The target was an SCP-2 sterol transfer family protein from the Terrabacteria group.

Target sequence: MNALQELGGTAEAALERLNADPEFTLKARKWEGRFKVVRGNDTVVIQMHEGAVDRIEVDPTIFTAADFTIAASKEEWDRLLVREPAPFYQDIYSAWLHHGFTVDGDLEQFFGFHMALRRLQQMLRGIE

Starting minibinder sequence: DRSKPIVDNWMQMPKEIIYDDVALVVKKMKDNPAQLEKLLKKIDEKAKDPKETRRKIMEKYAQQ

The predicted pose of the binder on its target:
């Protein structure tokens, strides 16, 4: 099971889905970087190149670098990904501040692209 | 400017909410002093009264 399972059962499906979404691609424009998403025991690394998803690596090796990491338990992700979440679970930023989400690494990159990350989580919730 | 959307959102919030939220960010970023200083400079650039805003943020931080 990959950390982006709601976008598709494979890295290729998730990549295609993200790059086809006009809101994600607008919010991600000019993004150059790599970030890791940890959802309980499931991990992906997402490579951004010129504002598009270039690669998704499922269950990366210990040598795979990322600029920043978003991590939470499966339970914390489940709370964030419901359609009408409890207070401060509306996005990763609020869950980082008030709940059990962590964001480590290049926080400037996290802040700069948080609107794309909000769209990513909306897509994981099943929102068009 | 990668931090601009976050700071723009803060500047539209009521003052007491800004100070609480930013104090929590400062707490979360305490181990990233270079990144924290960049963020605080962006807050100064956007704040109507940067000295007062910084003072209130640090007051809330000290109360945690």
């Amino acid at each position: 099971m990959n950390a982006l399972q709601e976008l598709g059962g494979t890295a290729e499906a998730a990549l295609e889905r993200l790059n086809a979404d006009p809101e994600f691609t607008l919010k991600a424009r000019k993004w150059e970087g790599r970030f890791k998403v940890v959802r309980g025991n499931d991990t992906v690394v997402i490579q951004m190149h010129e504002g598009a998803v270039d690669r998704i690596e499922v269950d990366p090796t210990i040598f795979t670098a990322a600029d920043f990491t978003i991590a939470a338990s499966k339970e914390e992700w489940d709370r964030l990904l419901v359609r009408e979440p409890a207070p401060f679970y509306q996005d990763i930023y609020s869950a980082w501040l008030h709940h059990g989400f962590t964001v480590d690494g290049d926080l400037e990159q996290f802040f700069g692209f948080h609107m794309a990350l909000r769209r990513l989580q909306q897509m994981l919730r099943g929102i068009e | 400017d990668r931090s601009k959307p976050i700071v723009d959102n803060w500047m539209q919030m009521p003052k007491e909410i800004i100070y609480d939220d930013v104090a929590l960010v400062v707490k979360k970023m305490k181990d990233n002093p270079a990144q924290l200083e960049k963020l605080l400079k962006k807050i100064d650039e956007k704040a109507k009264d940067p000295k007062e805003t910084r003072r209130k943020i640090m007051e809330k931080y000290a109360q945690q």

All structures were predicted, and every binding outcome was computed from them rather than measured.

## Mutant 1: Ile18Met and Lys38Arg

Following Ile18Met and Lys38Arg in the starting binder, predicted binding was greatly enhanced. Position 18, in helix 2, made no stable target contact with either side chain, while Arg38 in helix 3 inherited the lysine's salt bridge to target Glu108. The new contacts lay elsewhere: binder Asp21 hydrogen-bonded to and rested against target Tyr93, and binder Leu24 met target Leu97. Helix 2 may have become better seated, but neither swap could be credited alone. Both were carried forward.

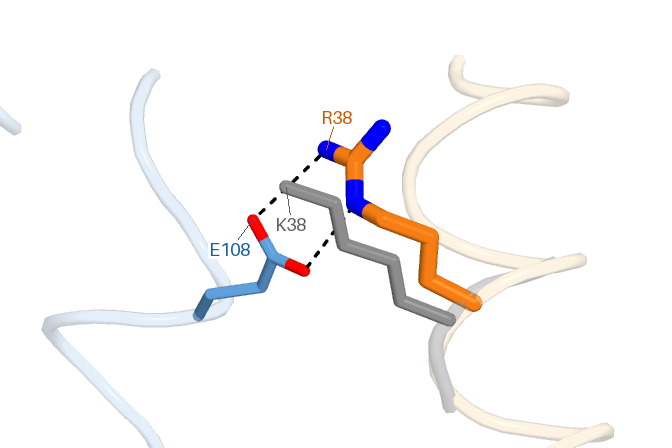
Lys38Arg beside target Glu108, with the old side chain in gray, the new in orange and the target residue in blue. The close-ups each come from a single predicted structure, whose polar contacts are dashed; a bond that most other predictions lack is treated as absent in the text.

## Mutant 2: Val25Ile and Gln35Phe

Val25Ile and Gln35Phe, when placed in the best design so far, shifted predicted binding very unfavorably. Binder Val25 in helix 2 had nestled against target Tyr93, Trp96 and Leu97, and binder Gln35 in helix 3 had hydrogen-bonded to the target backbone at Gly105, Leu107 and Glu108. The mutant could not be placed reliably. Phenylalanine's side chain cannot form those bonds, and isoleucine may have crowded the valine's site. Neither swap was kept.

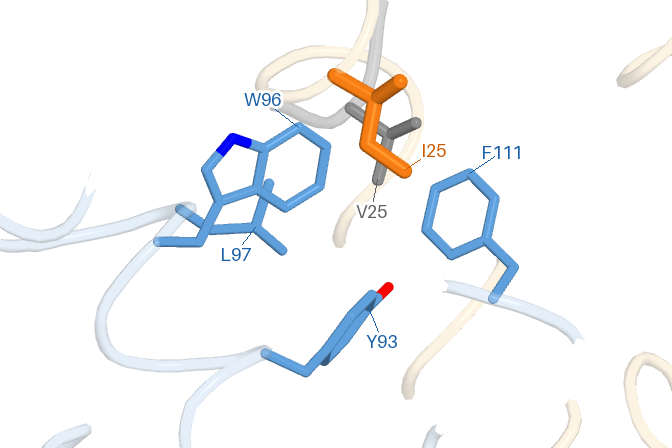
Val25Ile with target Tyr93, Trp96, Leu97 and Phe111.

## Mutant 3: Asn32Lys

For the Asn32Lys mutant, modelled binding improved. Asn32, in a binder loop, had only grazed target Gly105 and Leu107. Lysine lay against both and formed a salt bridge with target Asp104, so its reach and positive charge probably both helped. The gain came even though binder Asp31 now sat near the like-charged Asp104. The swap was retained.

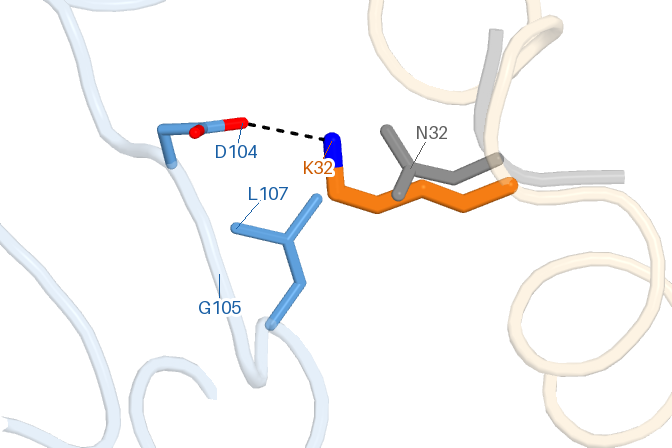
Asn32Lys with target Asp104, Gly105 and Leu107.

## Mutant 4: Arg2His and Lys28Met

With Arg2His and Lys28Met, affinity was estimated to be far lower than that of the best design so far. Arg2, in the binder's N-terminal loop, had formed a salt bridge with target Asp106, touched target Glu108 and shared a backbone hydrogen bond with target Gly112. Binder Lys28 in helix 2 had lain across target Trp96 and Leu97, hydrogen-bonding to the Trp96 backbone. No dependable complex emerged, possibly because both swaps gave up polar side-chain contacts. The pair was dropped.

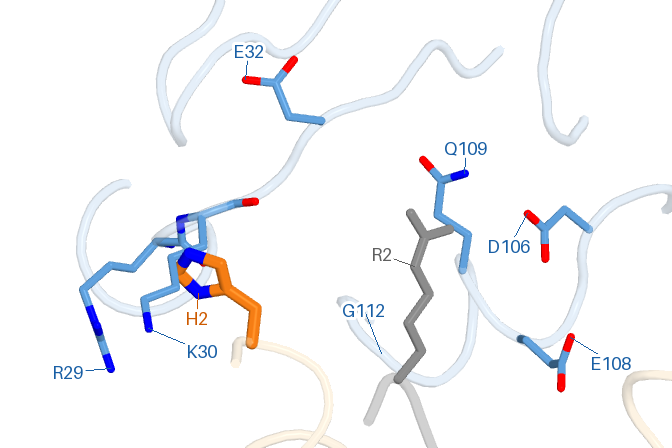
Arg2His laid onto the earlier pose, near target Asp106, Glu108 and Gly112.

## Mutant 5: Asp21Ile and Leu24Thr

The sequence containing Asp21Ile and Leu24Thr was predicted to bind much more loosely and was set aside. Its placement was uncertain, but both helix 2 swaps plausibly mismatched their partners. Isoleucine cannot reproduce the aspartate's hydrogen bond to target Tyr93, and threonine offers less nonpolar surface than leucine had presented to target Leu97.

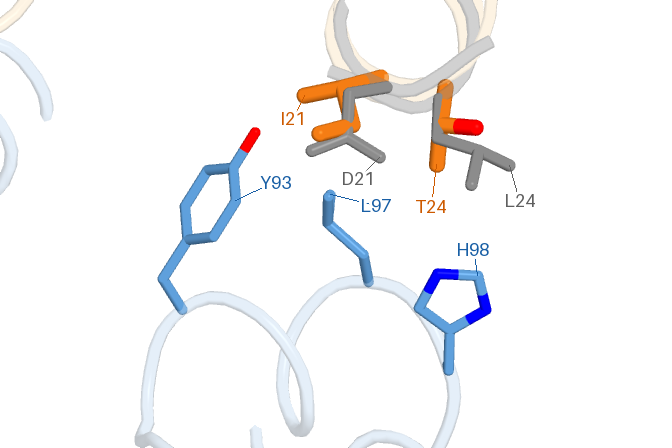
Asp21Ile and Leu24Thr laid onto the earlier pose, with target Tyr93, Leu97 and His98.

## Mutant 6: Trp10Val and Arg38Lys

Following Trp10Val and Arg38Lys, computed binding was sharply reduced. Binder Trp10 in helix 1 had both pressed against and hydrogen-bonded to target Tyr93, which the small valine scarcely reached. Binder Lys38 kept the salt bridge to target Glu108, making loss of the indole the likelier cause, although it was not tested alone. New contacts from binder Leu24 to target His98 and binder Met29 to target Trp96 did not compensate, and both swaps were discarded.

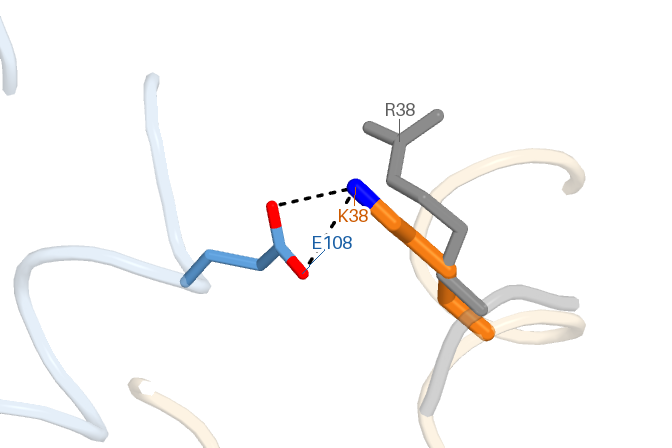
Arg38Lys beside target Glu108.

## Mutant 7: Ile6Met

Ile6Met, when placed in the best design so far, moved predicted binding far in the unfavorable direction. Binder Ile6 in helix 1 had contacted target Tyr93 and Phe111, whereas methionine met target Gly112 in a shifted pose. Binder Arg2 lost its contacts with target Glu108 and Gly112, and binder Pro5 also left Gly112. This displacement apparently outweighed new packing by binder Met13 on target Phe111 and binder Asp21 on target Tyr93 and Leu97. The mutant was not adopted.

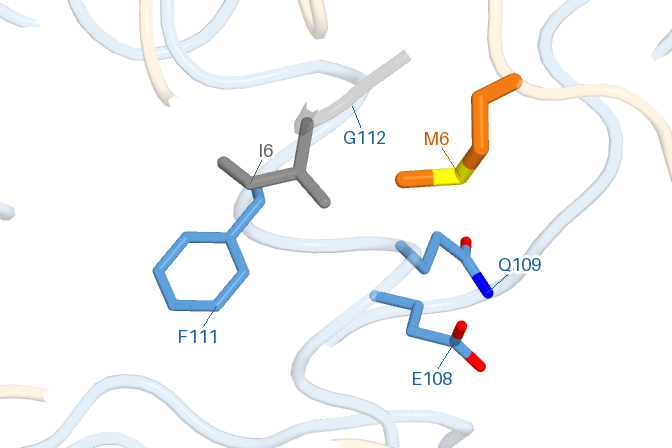
Ile6Met with the old binder laid onto the new pose, near target Glu108, Gln109, Phe111 and Gly112.

## Mutant 8: Ser3Leu

For the Ser3Leu mutant, modelled binding deteriorated severely, and no well-defined pose was obtained. Binder Ser3, at the start of helix 1, had no consistent target contact to lose, so the contacts did not explain the result. The mutant was set aside.

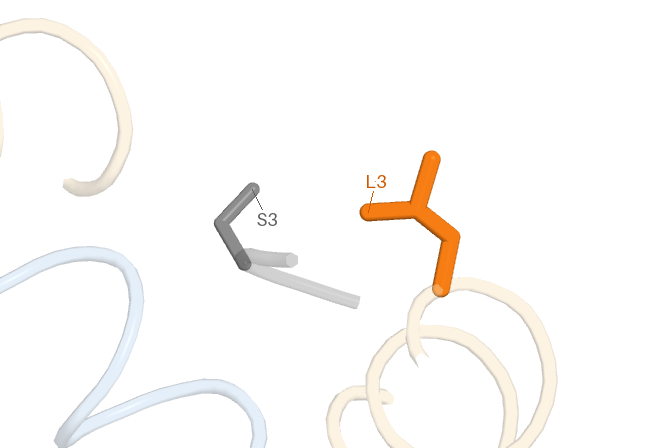
Ser3Leu laid onto the earlier pose, with no target residue close enough to draw.

## Mutant 9: Met29Asp and Gln35Leu

Affinity with Met29Asp and Gln35Leu was estimated to fall far below that of the best design so far. Binder Met29 in helix 2 had covered target Leu107 and Phe111, a nonpolar patch where a carboxylate would probably be costly to bury. Leucine also lacks the amide through which binder Gln35 had held the target backbone. The complex was poorly defined, and neither swap was kept.

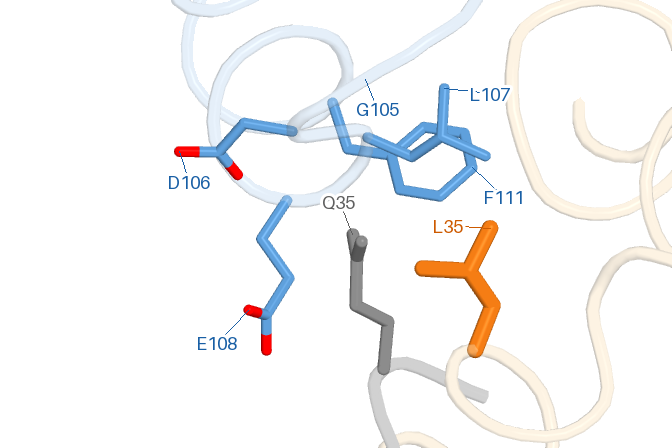
Gln35Leu laid onto the earlier pose, near target Gly105, Leu107, Glu108 and Phe111.

## Mutant 10: Arg2Met and Leu39Arg

The sequence containing Arg2Met and Leu39Arg was computed to bind far more loosely, with no trustworthy pose. Methionine removed the charge that had paired binder position 2 with target Asp106. Perhaps more important, arginine put a charge where binder Leu39 in helix 3 had leaned on the ring of target Phe111. Both swaps were dropped.

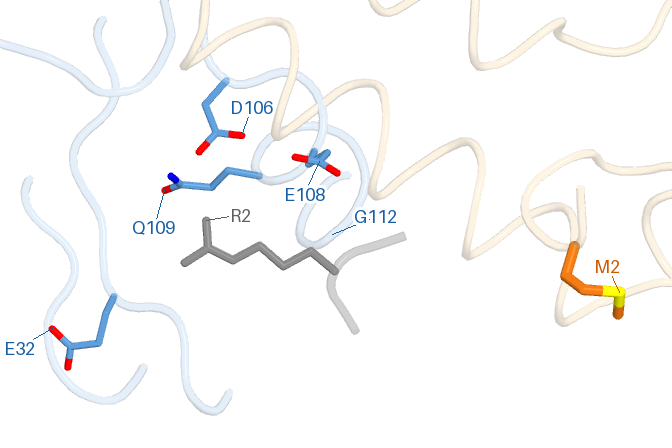
Arg2Met laid onto the earlier pose, near target Asp106, Glu108 and Gly112.

## Mutant 11: Lys28Arg and Lys32Gln

Following Lys28Arg and Lys32Gln, predicted binding was greatly reduced and the binder's placement became uncertain. Neutral glutamine could not replace the salt bridge from binder Lys32 to target Asp104. Arginine preserved the charge at binder position 28, but its broader tip may have fitted poorly against target Trp96 and Leu97. Both lysines stayed.

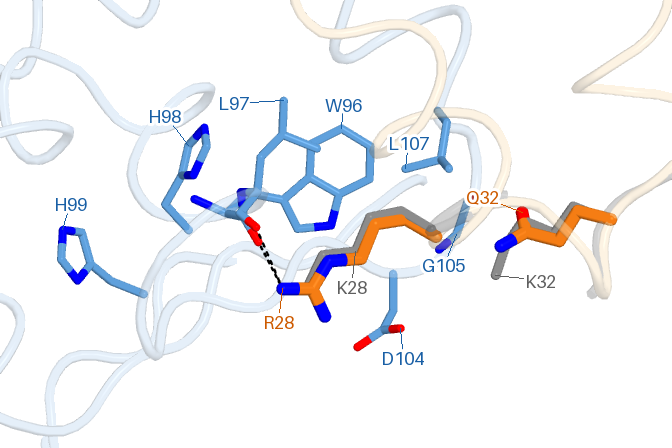
Lys28Arg and Lys32Gln with target Trp96, Leu97, Asp104, Gly105 and Leu107.

## Mutant 12: Asp21His and Gln35Phe

Asp21His and Gln35Phe, when introduced into the best design so far, shifted modelled binding unfavorably. Binder His21 kept the hydrogen bond to target Tyr93 and packed against it and Leu97. Binder Phe35 touched target Leu107, Glu108 and Phe111 but forfeited the glutamine's hydrogen bonds. Binder Arg2 and Pro5 also lost target Gly112, and binder Leu24 lost target Leu97. The added packing apparently did not repay these losses, and the pair was discarded.

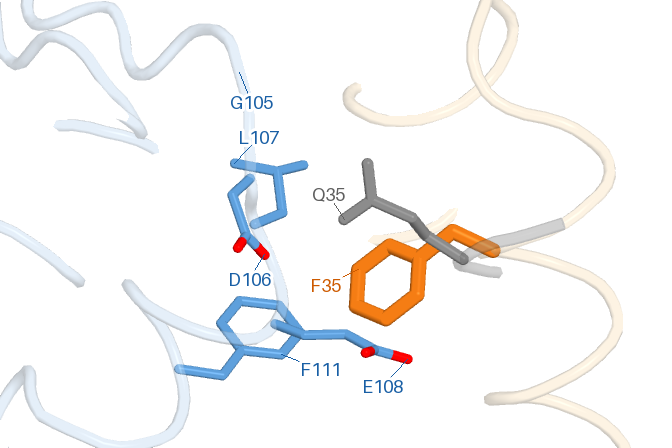
Gln35Phe with target Gly105, Asp106, Leu107, Glu108 and Phe111.

## Mutant 13: Lys28Ile and Arg38Ala

For the mutant carrying Lys28Ile and Arg38Ala, predicted binding deteriorated sharply, leaving no reliable complex. Isoleucine could not supply binder Lys28's hydrogen bond to the target Trp96 backbone, nor alanine binder Arg38's salt bridge to target Glu108. Losing these polar anchors probably loosened helices 2 and 3. Neither swap was retained.

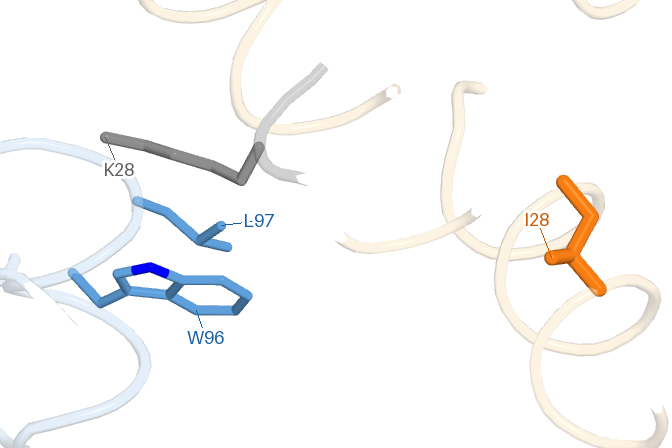
Lys28Ile laid onto the earlier pose, beside target Trp96 and Leu97.

## Mutant 14: Gln35Val and Arg38Tyr

With Gln35Val and Arg38Tyr, estimated affinity was much lower than that of the best design so far. The pose was unresolved, but valine lacks the amide that had bonded to the target backbone at Gly105, Leu107 and Glu108, and tyrosine lacks the charge that had paired with Glu108. Binder helix 3 probably lost its polar grip, and the swaps were dropped.

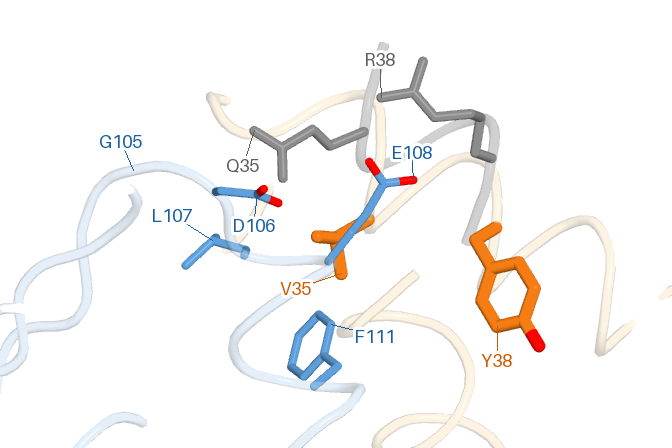
Gln35Val and Arg38Tyr laid onto the earlier pose, near target Gly105, Leu107 and Glu108.

## Mutant 15: Ile6Tyr and Lys32Gln

The sequence containing Ile6Tyr and Lys32Gln was predicted to bind much more loosely and could not be positioned with confidence. Tyrosine may have been too bulky and rigid for the site binder Ile6 had filled against target Tyr93 and Phe111. Glutamine again removed the charge facing target Asp104. Neither swap was kept.

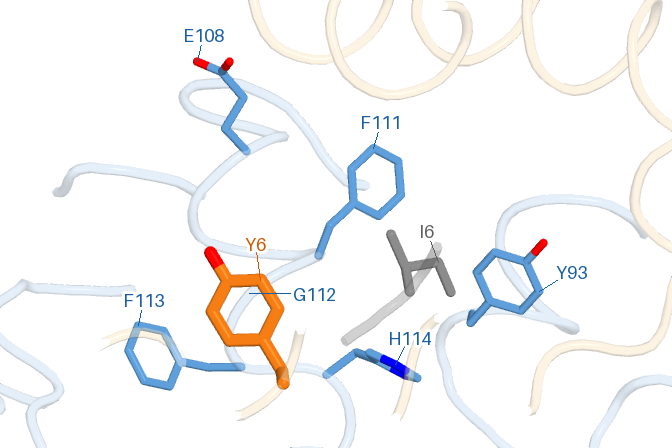
Ile6Tyr laid onto the earlier pose, near target Tyr93, Phe111 and His114.

## Mutant 16: Ile6Thr

Following Ile6Thr, computed binding was strongly reduced, and no convincing pose remained. Threonine is branched like isoleucine but smaller and polar, so this single swap suggested that target Tyr93 and Phe111 needed a larger nonpolar partner. It was discarded.

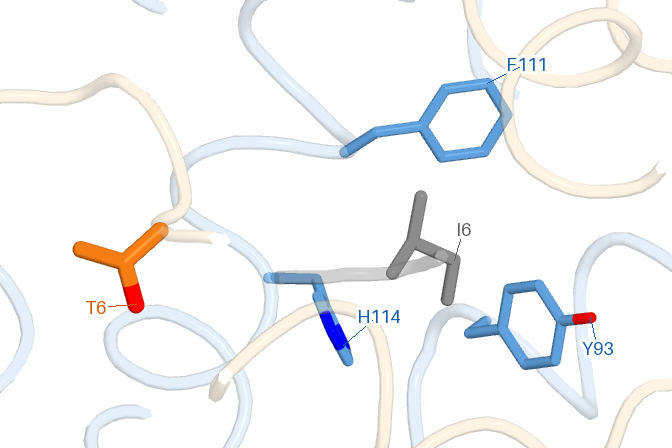
Ile6Thr laid onto the earlier pose, with target Tyr93, Phe111 and His114.

## Mutant 17: Pro5Ile and Arg38Lys

Pro5Ile and Arg38Lys, when placed in the best design so far, shifted predicted binding very unfavorably and left the pose in doubt. Binder Pro5 had sat against target Gly112, and its rigid ring may also have shaped the start of helix 1. Lysine at binder position 38 had reached target Glu108 in earlier designs, but its share of the loss could not be separated. The pair was set aside.

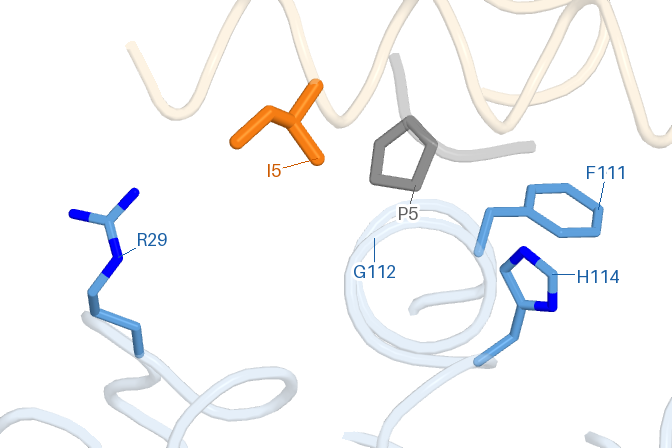
Pro5Ile laid onto the earlier pose, near target Phe111, Gly112 and His114.

## Mutant 18: Arg2Lys and Asn9Ser

For the mutant carrying Arg2Lys and Asn9Ser, modelled binding improved. Binder Lys2 kept the contact with target Glu108 and the backbone bond to target Gly112 but lost the salt bridge to target Asp106, which therefore appeared dispensable. In helix 1, binder Ser9 brushed target His114, where asparagine had made no lasting contact, and binder Asp21 regained its packing against target Tyr93. These small changes only partly explained the gain. Both swaps were carried forward.

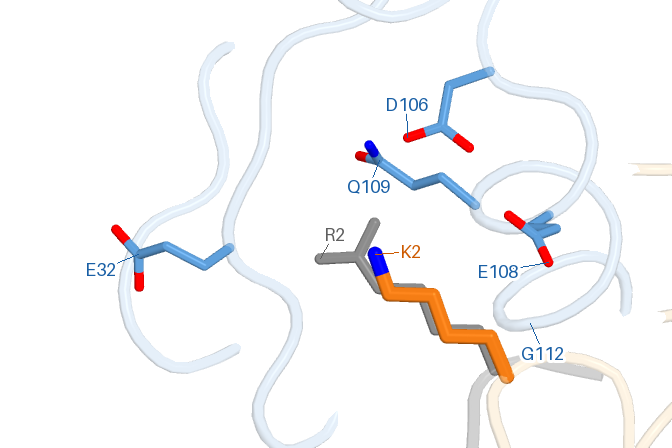
Arg2Lys with target Asp106, Glu108 and Gly112.

## Mutant 19: Ser3Leu and Ile6Met

With Ser3Leu and Ile6Met together, affinity was estimated to be far higher than that of the best design so far. Binder Leu3 reached target Glu108 and Phe111, which serine had not, and binder Met6 preserved the isoleucine's contacts with target Tyr93, Phe111 and His114. Target His114 gained hydrogen bonds with binder Ser9 and the Pro5 backbone, while binder Gln35 lost its packing against target Glu108.

Each swap alone had been strongly unfavorable in the predictions. They may have cooperated in seating helix 1, or depended on the newly present binder Lys2 and Ser9; the mutants did not distinguish these explanations. Both were retained.

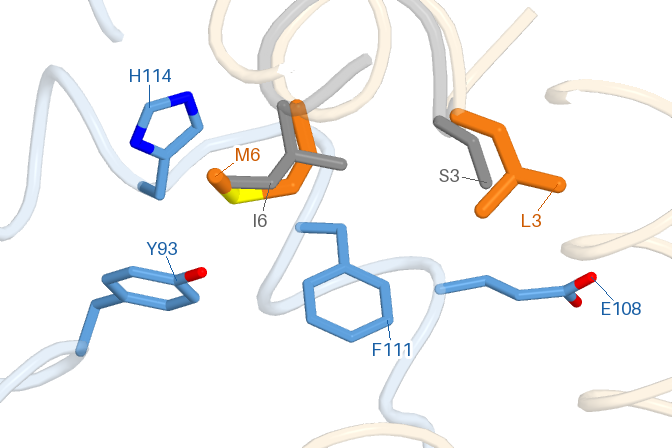
Ser3Leu and Ile6Met with target Tyr93, Glu108, Phe111 and His114.

## The final design and what the predictions favored

The best design overall combined Arg2Lys, Ser3Leu, Ile6Met, Asn9Ser, Ile18Met, Asn32Lys and Lys38Arg. Its interface was confidently modelled, and its predicted binding was far better than that of the starting design.

Final sequence: DKLKPMVDSWMQMPKEIMYDDVALVVKKMKDKPAQLERLLKKIDEKAKDPKETRRKIMEKYAQQ

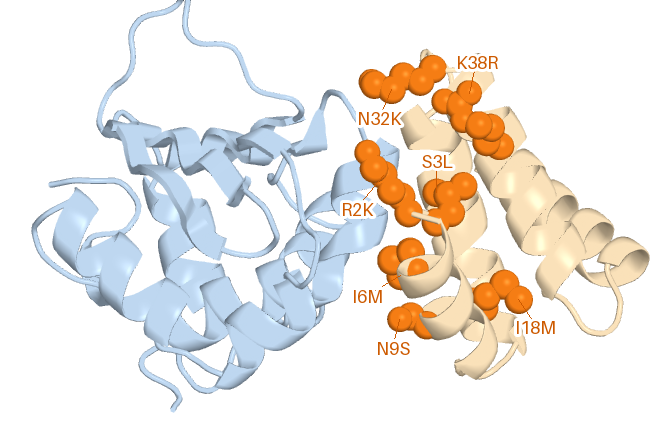
The final complex, with the target in pale blue, the binder in pale orange and side chains that differ from the start as orange spheres.

The predictions favored nonpolar cover for target Tyr93, Trp96, Leu97, Leu107 and Phe111. The binder supplied it through Leu3, Met6 and Trp10 in helix 1, Leu24, Val25 and Met29 in helix 2, and Leu39 in helix 3. Position 6 suited a sizeable, nonaromatic hydrophobic residue, although Met6 and Leu3 were favored only together, in a design containing Lys2 and Ser9.

Around this patch, the predictions favored positive charges at binder positions 32 and 38, facing target Asp104 and Glu108. They also favored hydrogen bonds from binder Lys28 to the target Trp96 backbone, from binder Gln35 to the target backbone at Gly105, Leu107 and Glu108, and between binder Trp10 and Asp21 and target Tyr93. Near the binder's N-terminus, Lys2, Pro5 and Ser9 held target Gly112 and His114.

Changes to avoid, on these predictions, included a charge at binder position 29 or 39, a small polar or aromatic residue at 6, a small residue at 10, loss of Pro5, and removal of the polar groups at 21, 28, 32, 35 or 38. Apart from Ile6Thr, these were tested only in pairs, so their individual costs remained inferences.